Side-chain replacements in a nanobody against a CoA-binding domain-containing protein

The nanobody covered a helix, neighbouring strands and connecting loops on the target, a CoA-binding domain-containing protein from Pseudomonadota. Every outcome and structure described here was computed, and none was confirmed by experiment.

Target sequence: MGKGNAEMVIGLRRDPGFGPVVMVGMGGILIEVQKDVVFHRAPVSESEAARMLDQLKSKQILNGVRGAPPVDRAALCRMIAAVSRFGAASGDWLQELDLNPVLAGPDGAIAVDCLLISDS

Starting nanobody: QVQLQESGGGLVQAGGSLRLSCAASERTDDIYISGWFRQAPGREREFLAQISWDGDSTYYAESVKDRTTISRDNAKNTVYLEMNNLNADDTGIYFCAALLLIIRSSDKGGLYWGQGTQVTVSS

The two are predicted to dock like this:
């Protein structure tokens, strides 16, 4: 059981028409069942990342569930922005970068696993 | 706040080798993905190599993979790039980057760049 952590996914995809695109979603069953994800052309600023979080269907989970404290939105936004900027800087070589799961909590954000797919 | 410092650049003869270092300071953990990039005059920044936080996974741009090695020494919090068989097209400014996998409340960012080190390949 997470100690107040929200499980999330942060990814970067290279789209043939749009170029690098960053995504953020709620993890687990919410992303699979409800398609609770938001996309934006990369790179994004931290303020743009905050607006992405505000578009999530289940955004209220980030405010804390069942008495848990709110997640550190600033840290989460820094991670989203950082992934988006890293992906944009990597050029066409980087096809996909996924941080899944990301555990977002009151003390920051932790990417537990990372998948990277390149064209070579 | 992570600070990255590249070193090891300079003038190199064609056919020679380079070994660059990227030392991270102001943070004692080593939980970040690191990469090396370069920028030749008049060109866009180009990805060269990436290494996982534990050093177990490495990825290389196709154009340089046969002559390039990225490695890390986590005791020294330093990432290295070695490239052999240099030619004039390898001239440029080489940058390292760190993408944090753990972002704490005290961190001001998640992606950090070094200032770059110049490599010049002469024939």
């Amino acid at each position: 059981m997470g100690k107040g952590n929200a499980e999330m996914v942060i990814g970067l995809r290279r789209d043939p028409g749009f170029g690098p695109v960053v995504m953020v979603g709620m993890g687990g069953i919410l992303i699979e069942v409800q398609k609770d994800v938001v996309f934006h052309r990369a790179p994004v600023s931290e303020s743009e990342a905050a607006r992405m979080l505000d578009q999530l269907k289940s955004k209220q989970i980030l405010n804390g569930v069942r008495g848990a404290p709110p997640v550190d939105r600033a840290a989460l936004c820094r991670m989203i922005a950082a992934v988006s900027r890293f992906g944009a800087a990597s050029g066409d070589w980087l096809q996909e970068l996924d941080l899944n799961p990301v555990l977002a909590g009151p003390d920051g954000a932790i990417a537990v696993d990372c998948l990277l797919i390149s064209d070579s | 706040q992570v600070q990255l410092q590249e070193s090891g650049g300079g003038l190199v003869q064609a056919g020679g080798s380079l070994r660059l270092s990227c030392a991270a300071s102001e943070r004692t953990d080593d939980i970040y993905i690191s990469g090396w990039f370069r920028q030749a005059p008049g060109r866009e920044r180009e990805f060269l190599a990436q290494i996982s936080w534990d050093g177990d996974s490495t990825y290389y741009a196709e154009s340089v993979k046969d002559r390039t090695t990225i490695s890390r020494d986590n005791a020294k919090n330093t990432v290295y790039l070695e490239m052999n068989n240099l030619n004039a097209d390898d001239t440029g400014i080489y940058f390292c980057a760190a993408l944090l996998l753990i972002i704490r409340s005290s961190d001001k960012g998640g992606l950090y760049w070094g200032q770059g080190t110049q490599v010049t390949v002469s024939s």

Residues are numbered sequentially along each chain, without an antibody numbering scheme. Replaced residues belong to the binder, and the partners named for them belong to the target. Each design was built from and compared with the working design, the best so far, which was initially the starting nanobody.

Design 1. L99I+I103T+S105D altered CDR3, where Leu99 had packed against Ala82 and Phe86, Ile103 against Ala75, Arg78 and Met79, and Ser105 had hydrogen-bonded to Asp72. The result was a large predicted loss. No reliable pose emerged; reduced nonpolar packing or repulsion from target Asp72 may have contributed.

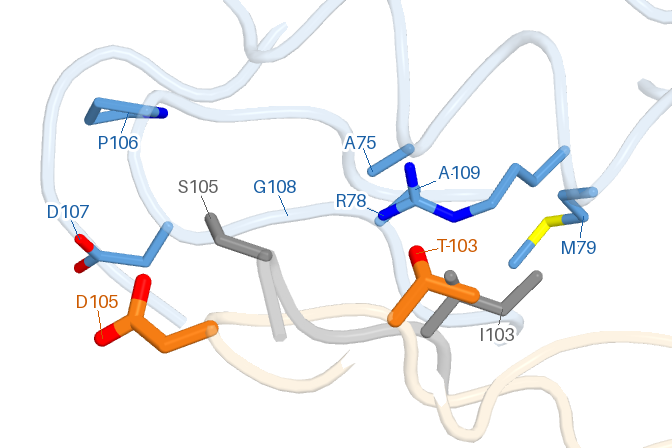
I103T and S105D near target Ala75, Arg78, Met79 and Asp107, with old side chains gray, new ones orange and target residues blue. In every panel, a dashed line is a polar contact in that particular model; the description keeps to bonds found in a majority of the models.

Design 2. In L99T+L100M+G110D, the replaced Leu99 had rested on Ala82 and Phe86, Leu100 had grazed Met79, and Gly110 had lain just within reach of Arg78 and Ala82. Predicted binding was much weaker. The binder could not be placed confidently, perhaps because polar groups now faced nonpolar parts of the helix.

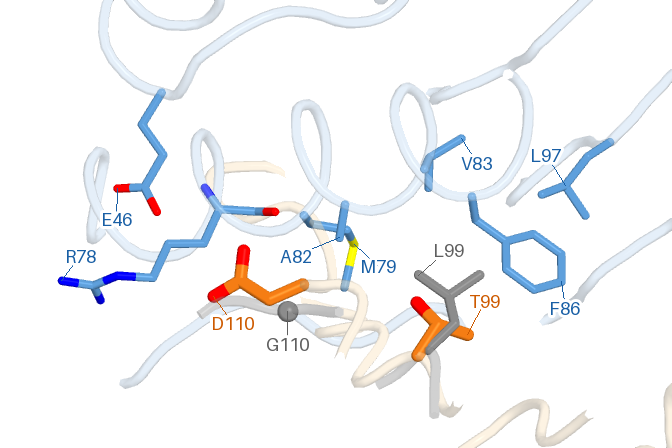
L99T and G110D, overlaid on the earlier pose, with target Arg78, Met79, Ala82 and Phe86.

Design 3. I102A+G109S+G110N replaced an isoleucine touching Ile110 and two glycines skimming Arg78, with Gly110 also near Ala82. This design scored far below the working design. Ala102 still touched Ile110, Ser109 hydrogen-bonded to Arg85 and Asn110 met Met79. However, binder Leu99 lost Ala82 and binder Trp113 lost Ala89, suggesting that the new contacts came with a less favorable seating on the helix.

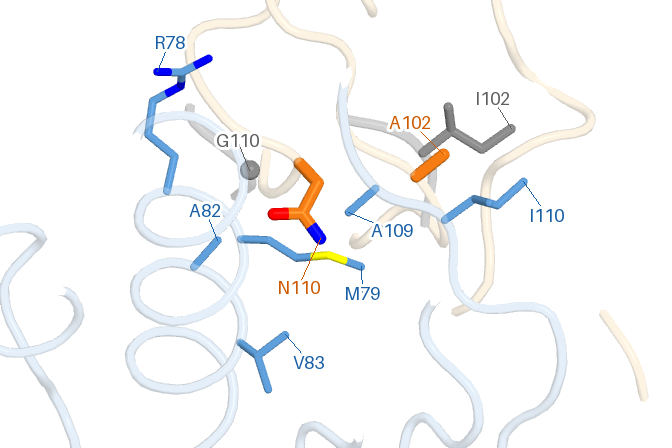
G110N and I102A beside target Arg78, Met79, Ala82 and Ile110.

Design 4. L101F enlarged a residue that had packed on Ala111 and formed a backbone hydrogen bond with it. The replacement was predicted to diminish binding sharply. Phe101 kept both interactions and also reached target Leu99 and Cys114, so the contacts did not explain the loss.

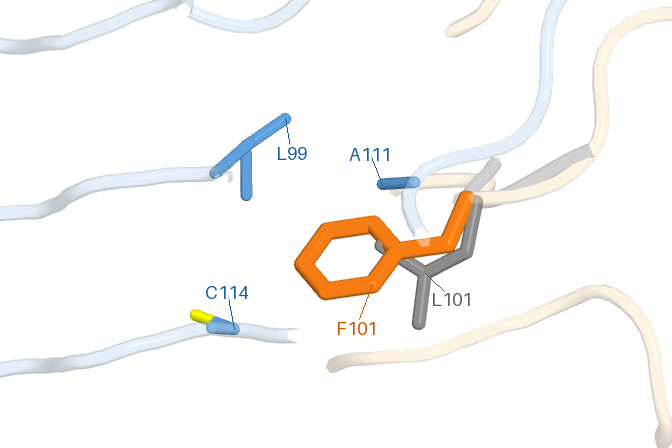
L101F with target Leu99, Ala111 and Cys114.

Design 5. Y59M+I103Y+R104K changed CDR2 Tyr59, which had lain on Trp93 and Leu116; Ile103, on Ala75, Arg78 and Met79; and Arg104, which had brushed Ala75, Asp107 and Gly108. Predicted binding was essentially unchanged, and the working design stayed. Met59 retained Trp93, Tyr103 added Ala82, and Lys104 made a backbone hydrogen bond to Arg78. Binder Ser105 lost its backbone pairing with target Asp107, so gains and losses may have cancelled.

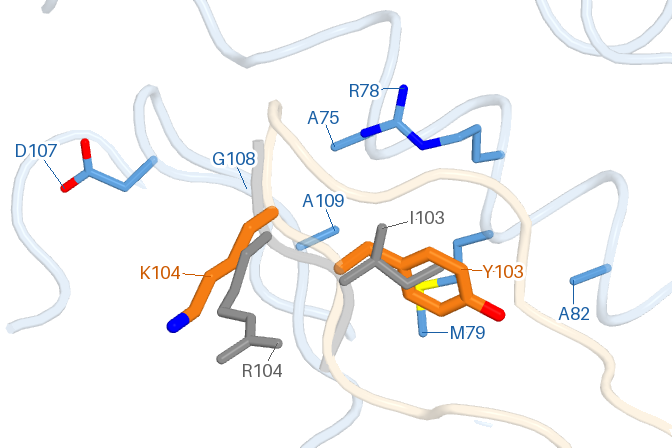
I103Y and R104K near target Ala75, Arg78, Met79 and Ala82.

Design 6. L99F+I102Y+S105D replaced the residues contacting Ala82 and Phe86, Ile110, and Asp72, respectively. The design was expected to be a much weaker binder. It had no dependable pose, leaving aromatic crowding and charge repulsion as possible causes that could not be separated.

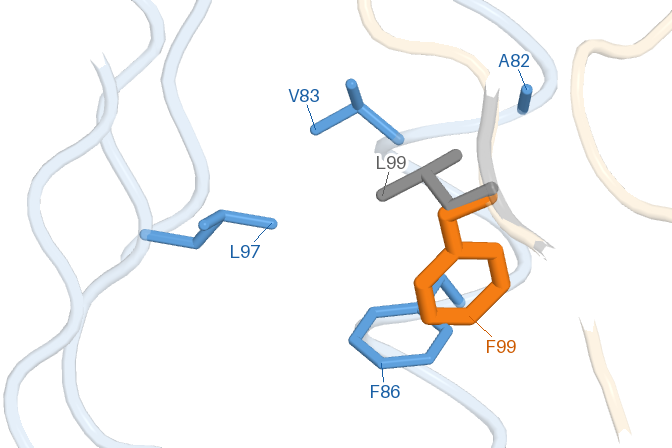
L99F, superimposed on the earlier pose, with target Ala82, Val83, Phe86 and Leu97.

Design 7. S105E replaced only the serine that had hydrogen-bonded to Asp72 and paired with the backbone of Asp107. A large predicted loss followed, with no confident placement. Glutamate cannot donate serine's side-chain hydrogen bond and brings negative charge toward an acidic site, which could also account for the losses in designs 1 and 6.

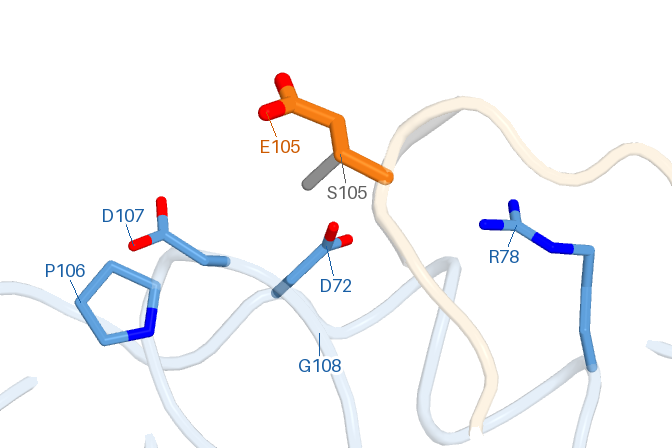
S105E near target Asp72, Arg78, Pro106 and Asp107.

Design 8. G110R added a long, basic side chain where glycine had only grazed Arg78 and Ala82. It scored far below the working design, and its pose was uncertain. Since aspartate and asparagine here had also accompanied large losses, limited room or a need for glycine's flexibility seemed likelier than charge alone.

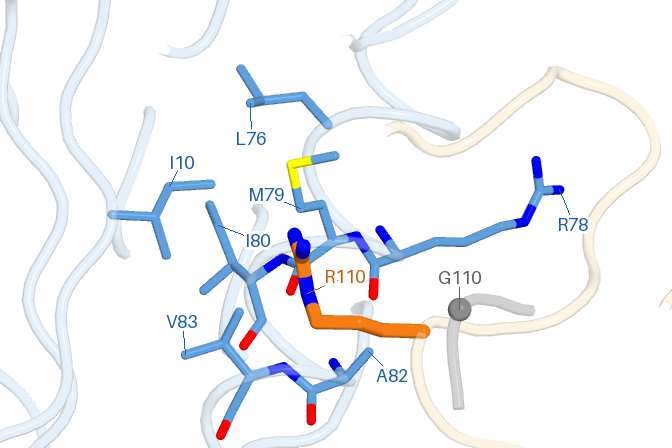
G110R, overlaid on the earlier pose, with target Arg78, Met79, Ala82 and Val83.

Design 9. In Y59F+D107N+L111E, the original Tyr59 had touched Trp93 and Leu116, Asp107 had made a backbone hydrogen bond to Arg78, and Leu111 had packed against Ala82, Arg85 and Phe86. Predicted binding was weaker. Phe59 and Asn107 preserved the earlier contacts, while Glu111 formed a salt bridge with Arg85 but packed only on Ala82. Lost packing, or removal of the binder's negative charge near target Arg78, may have outweighed the bridge.

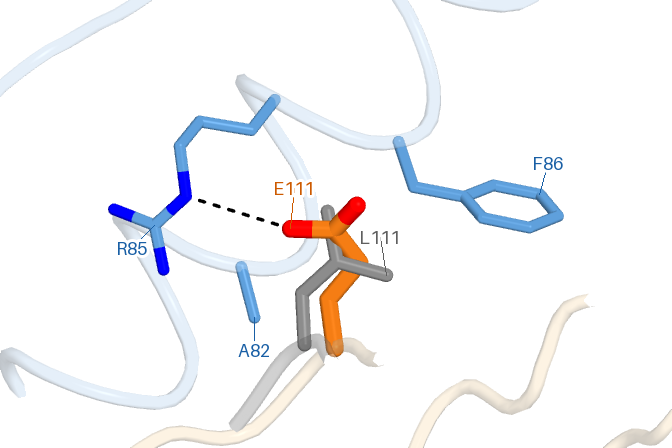
L111E with target Ala82, Arg85 and Phe86.

Design 10. I33L+R104A+L111Y altered Ile33 in CDR1, marginally touching Cys114; Arg104, near Ala75, Asp107 and Gly108; and Leu111, seated on Ala82, Arg85 and Phe86. The combination was predicted to diminish binding greatly. Tyrosine may have been too bulky against the helix, but without a trustworthy pose the cause remained open.

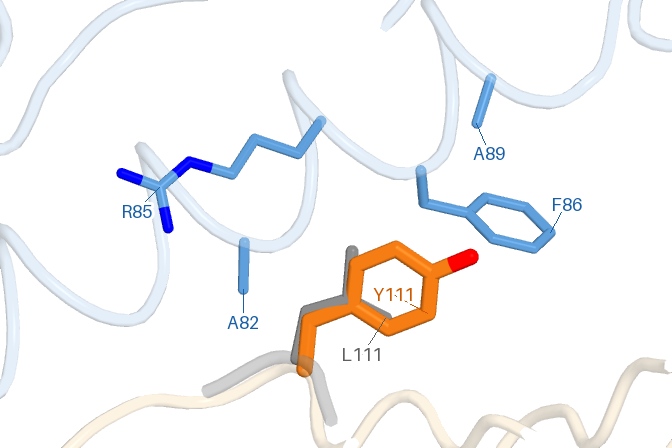
L111Y near target Ala82, Arg85, Phe86 and Ala89.

Design 11. L111D placed a short acid where leucine had contacted Ala82, Arg85 and Phe86. This gave a predicted gain and became the working design. Asp111 formed a salt bridge with Arg85 while still packing on it and on Ala82, and binder Ala97 now met Phe86. Aspartate probably supplied the complementary charge with a closer fit than glutamate, although the other replacements in design 9 blurred that comparison.

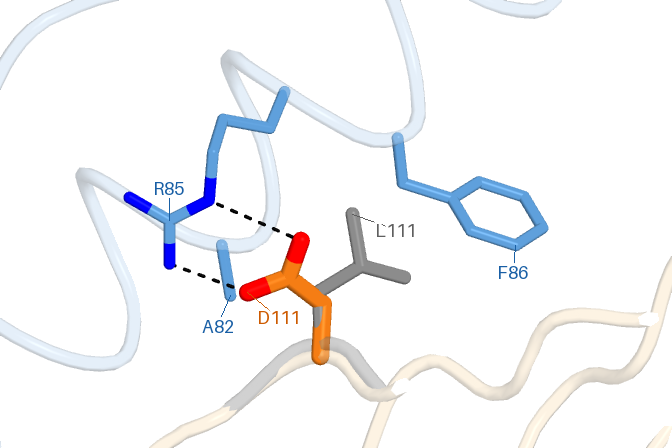
L111D with target Ala82, Arg85 and Phe86.

Design 12. S52T+L100T+G109S changed peripheral residues: Ser52 in CDR2 had no consistent partner, Leu100 had grazed Met79, and Gly109 had grazed Arg78. Predicted binding was stronger, and all three were carried forward with L111D. Thr52 lightly touched Leu116, Thr100 had no steady partner, and Ser109 brushed Arg78 and Arg85. Binder Tyr32 gained packing on Cys114 as binder Leu99 lost Val83. The loops may have settled differently, but no single replacement could be credited.

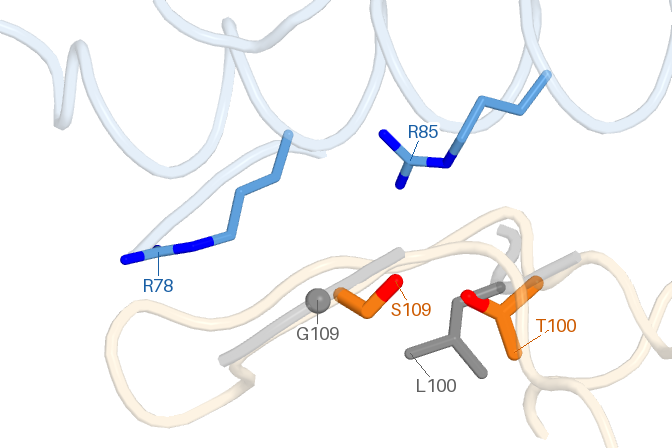
G109S and L100T with target Arg78 and Arg85.

Design 13. K108R exchanged basic residues at a position only marginally in contact with Glu46 and Arg78. It scored level with the working design and was not retained. Arginine made the same faint contacts, as might be expected for a conserved charge at the interface rim.

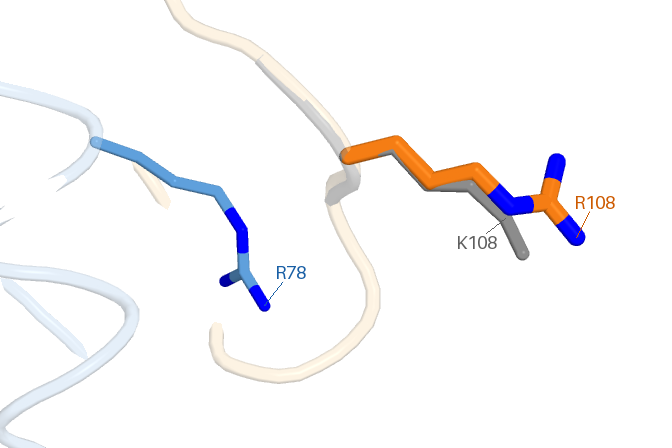
K108R beside target Arg78.

Design 14. Y59N+L99M+S105D replaced Tyr59 on Trp93, Leu99 on Ala82 and Phe86, and Ser105, which had hydrogen-bonded to Asp72 and the backbone of Pro106 and Asp107. A much weaker binder was expected. Asn59 still touched Trp93, and Met99 added Val83 and Leu97, but binder Tyr32 left Cys114. Asp105 kept only the backbone pairing with Asp107 and sat close to the like-charged Asp72, supporting the repulsion inferred earlier.

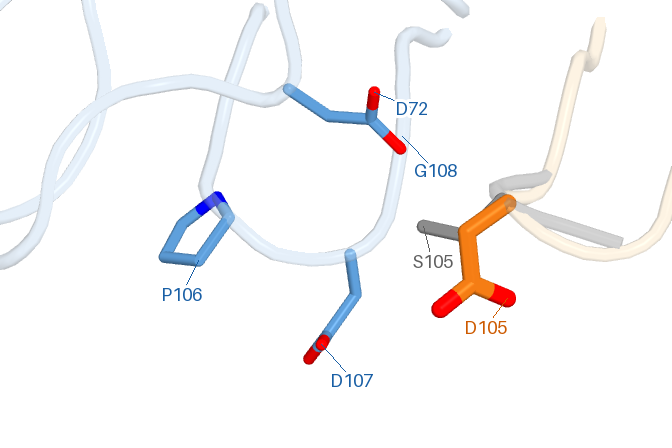
S105D near target Asp72, Pro106, Asp107 and Gly108.

Design 15. A98W+I103V+D111Q altered Ala98, which had skimmed Phe86; Ile103, packed on Ala75, Arg78 and Met79; and Asp111, bridged to Arg85. The predicted loss was large. Trp98 gained no real packing, Val103 no longer reached Arg78, and neutral Gln111 kept its packing without the salt bridge. Binder Tyr32 again lost Cys114, and any of these changes could have contributed.

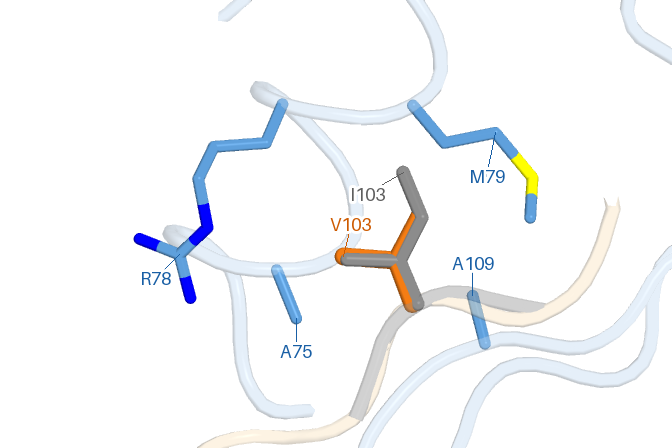
I103V with target Ala75, Arg78, Met79 and Ala109.

Design 12, carrying S52T+L100T+G109S+L111D, was the best overall. Its modelled interface was confident, and its predicted binding was much stronger than that of the starting nanobody.

Final nanobody: QVQLQESGGGLVQAGGSLRLSCAASERTDDIYISGWFRQAPGREREFLAQITWDGDSTYYAESVKDRTTISRDNAKNTVYLEMNNLNADDTGIYFCAALTLIIRSSDKSGDYWGQGTQVTVSS

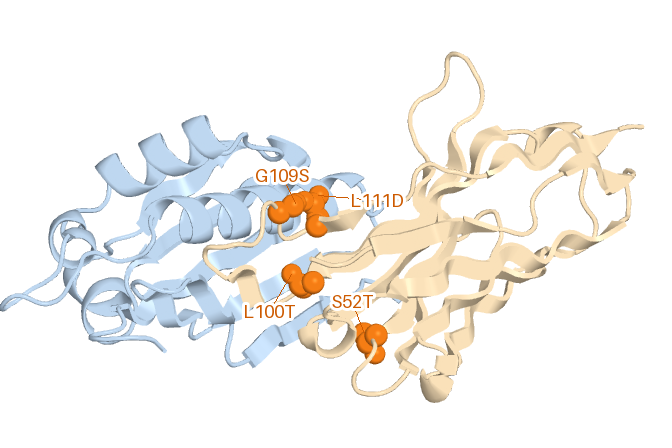
The final complex, with the target pale blue, the binder pale orange and side chains differing from the start as orange spheres.

The predictions favored a CDR3 that paired its backbone, at binder positions 101 and 103, with target Ala111 and Ala109 while laying nonpolar side chains on the helix. Binder Leu99 covered Ala82 and Phe86, and Ile103 covered Ala75, Arg78 and Met79, a site where tyrosine was tolerated in one combination. Binder Phe37, Phe47, Tyr59 and Trp113 provided aromatic packing around target Ala89 and Trp93. Two polar contacts complemented this surface: a small, neutral hydrogen-bond donor at binder 105 facing target Asp72, and a short acid at binder 111 facing target Arg85. The predictions argued against an acid at binder 105, phenylalanine in place of binder Leu101, and any tested replacement of binder Gly110.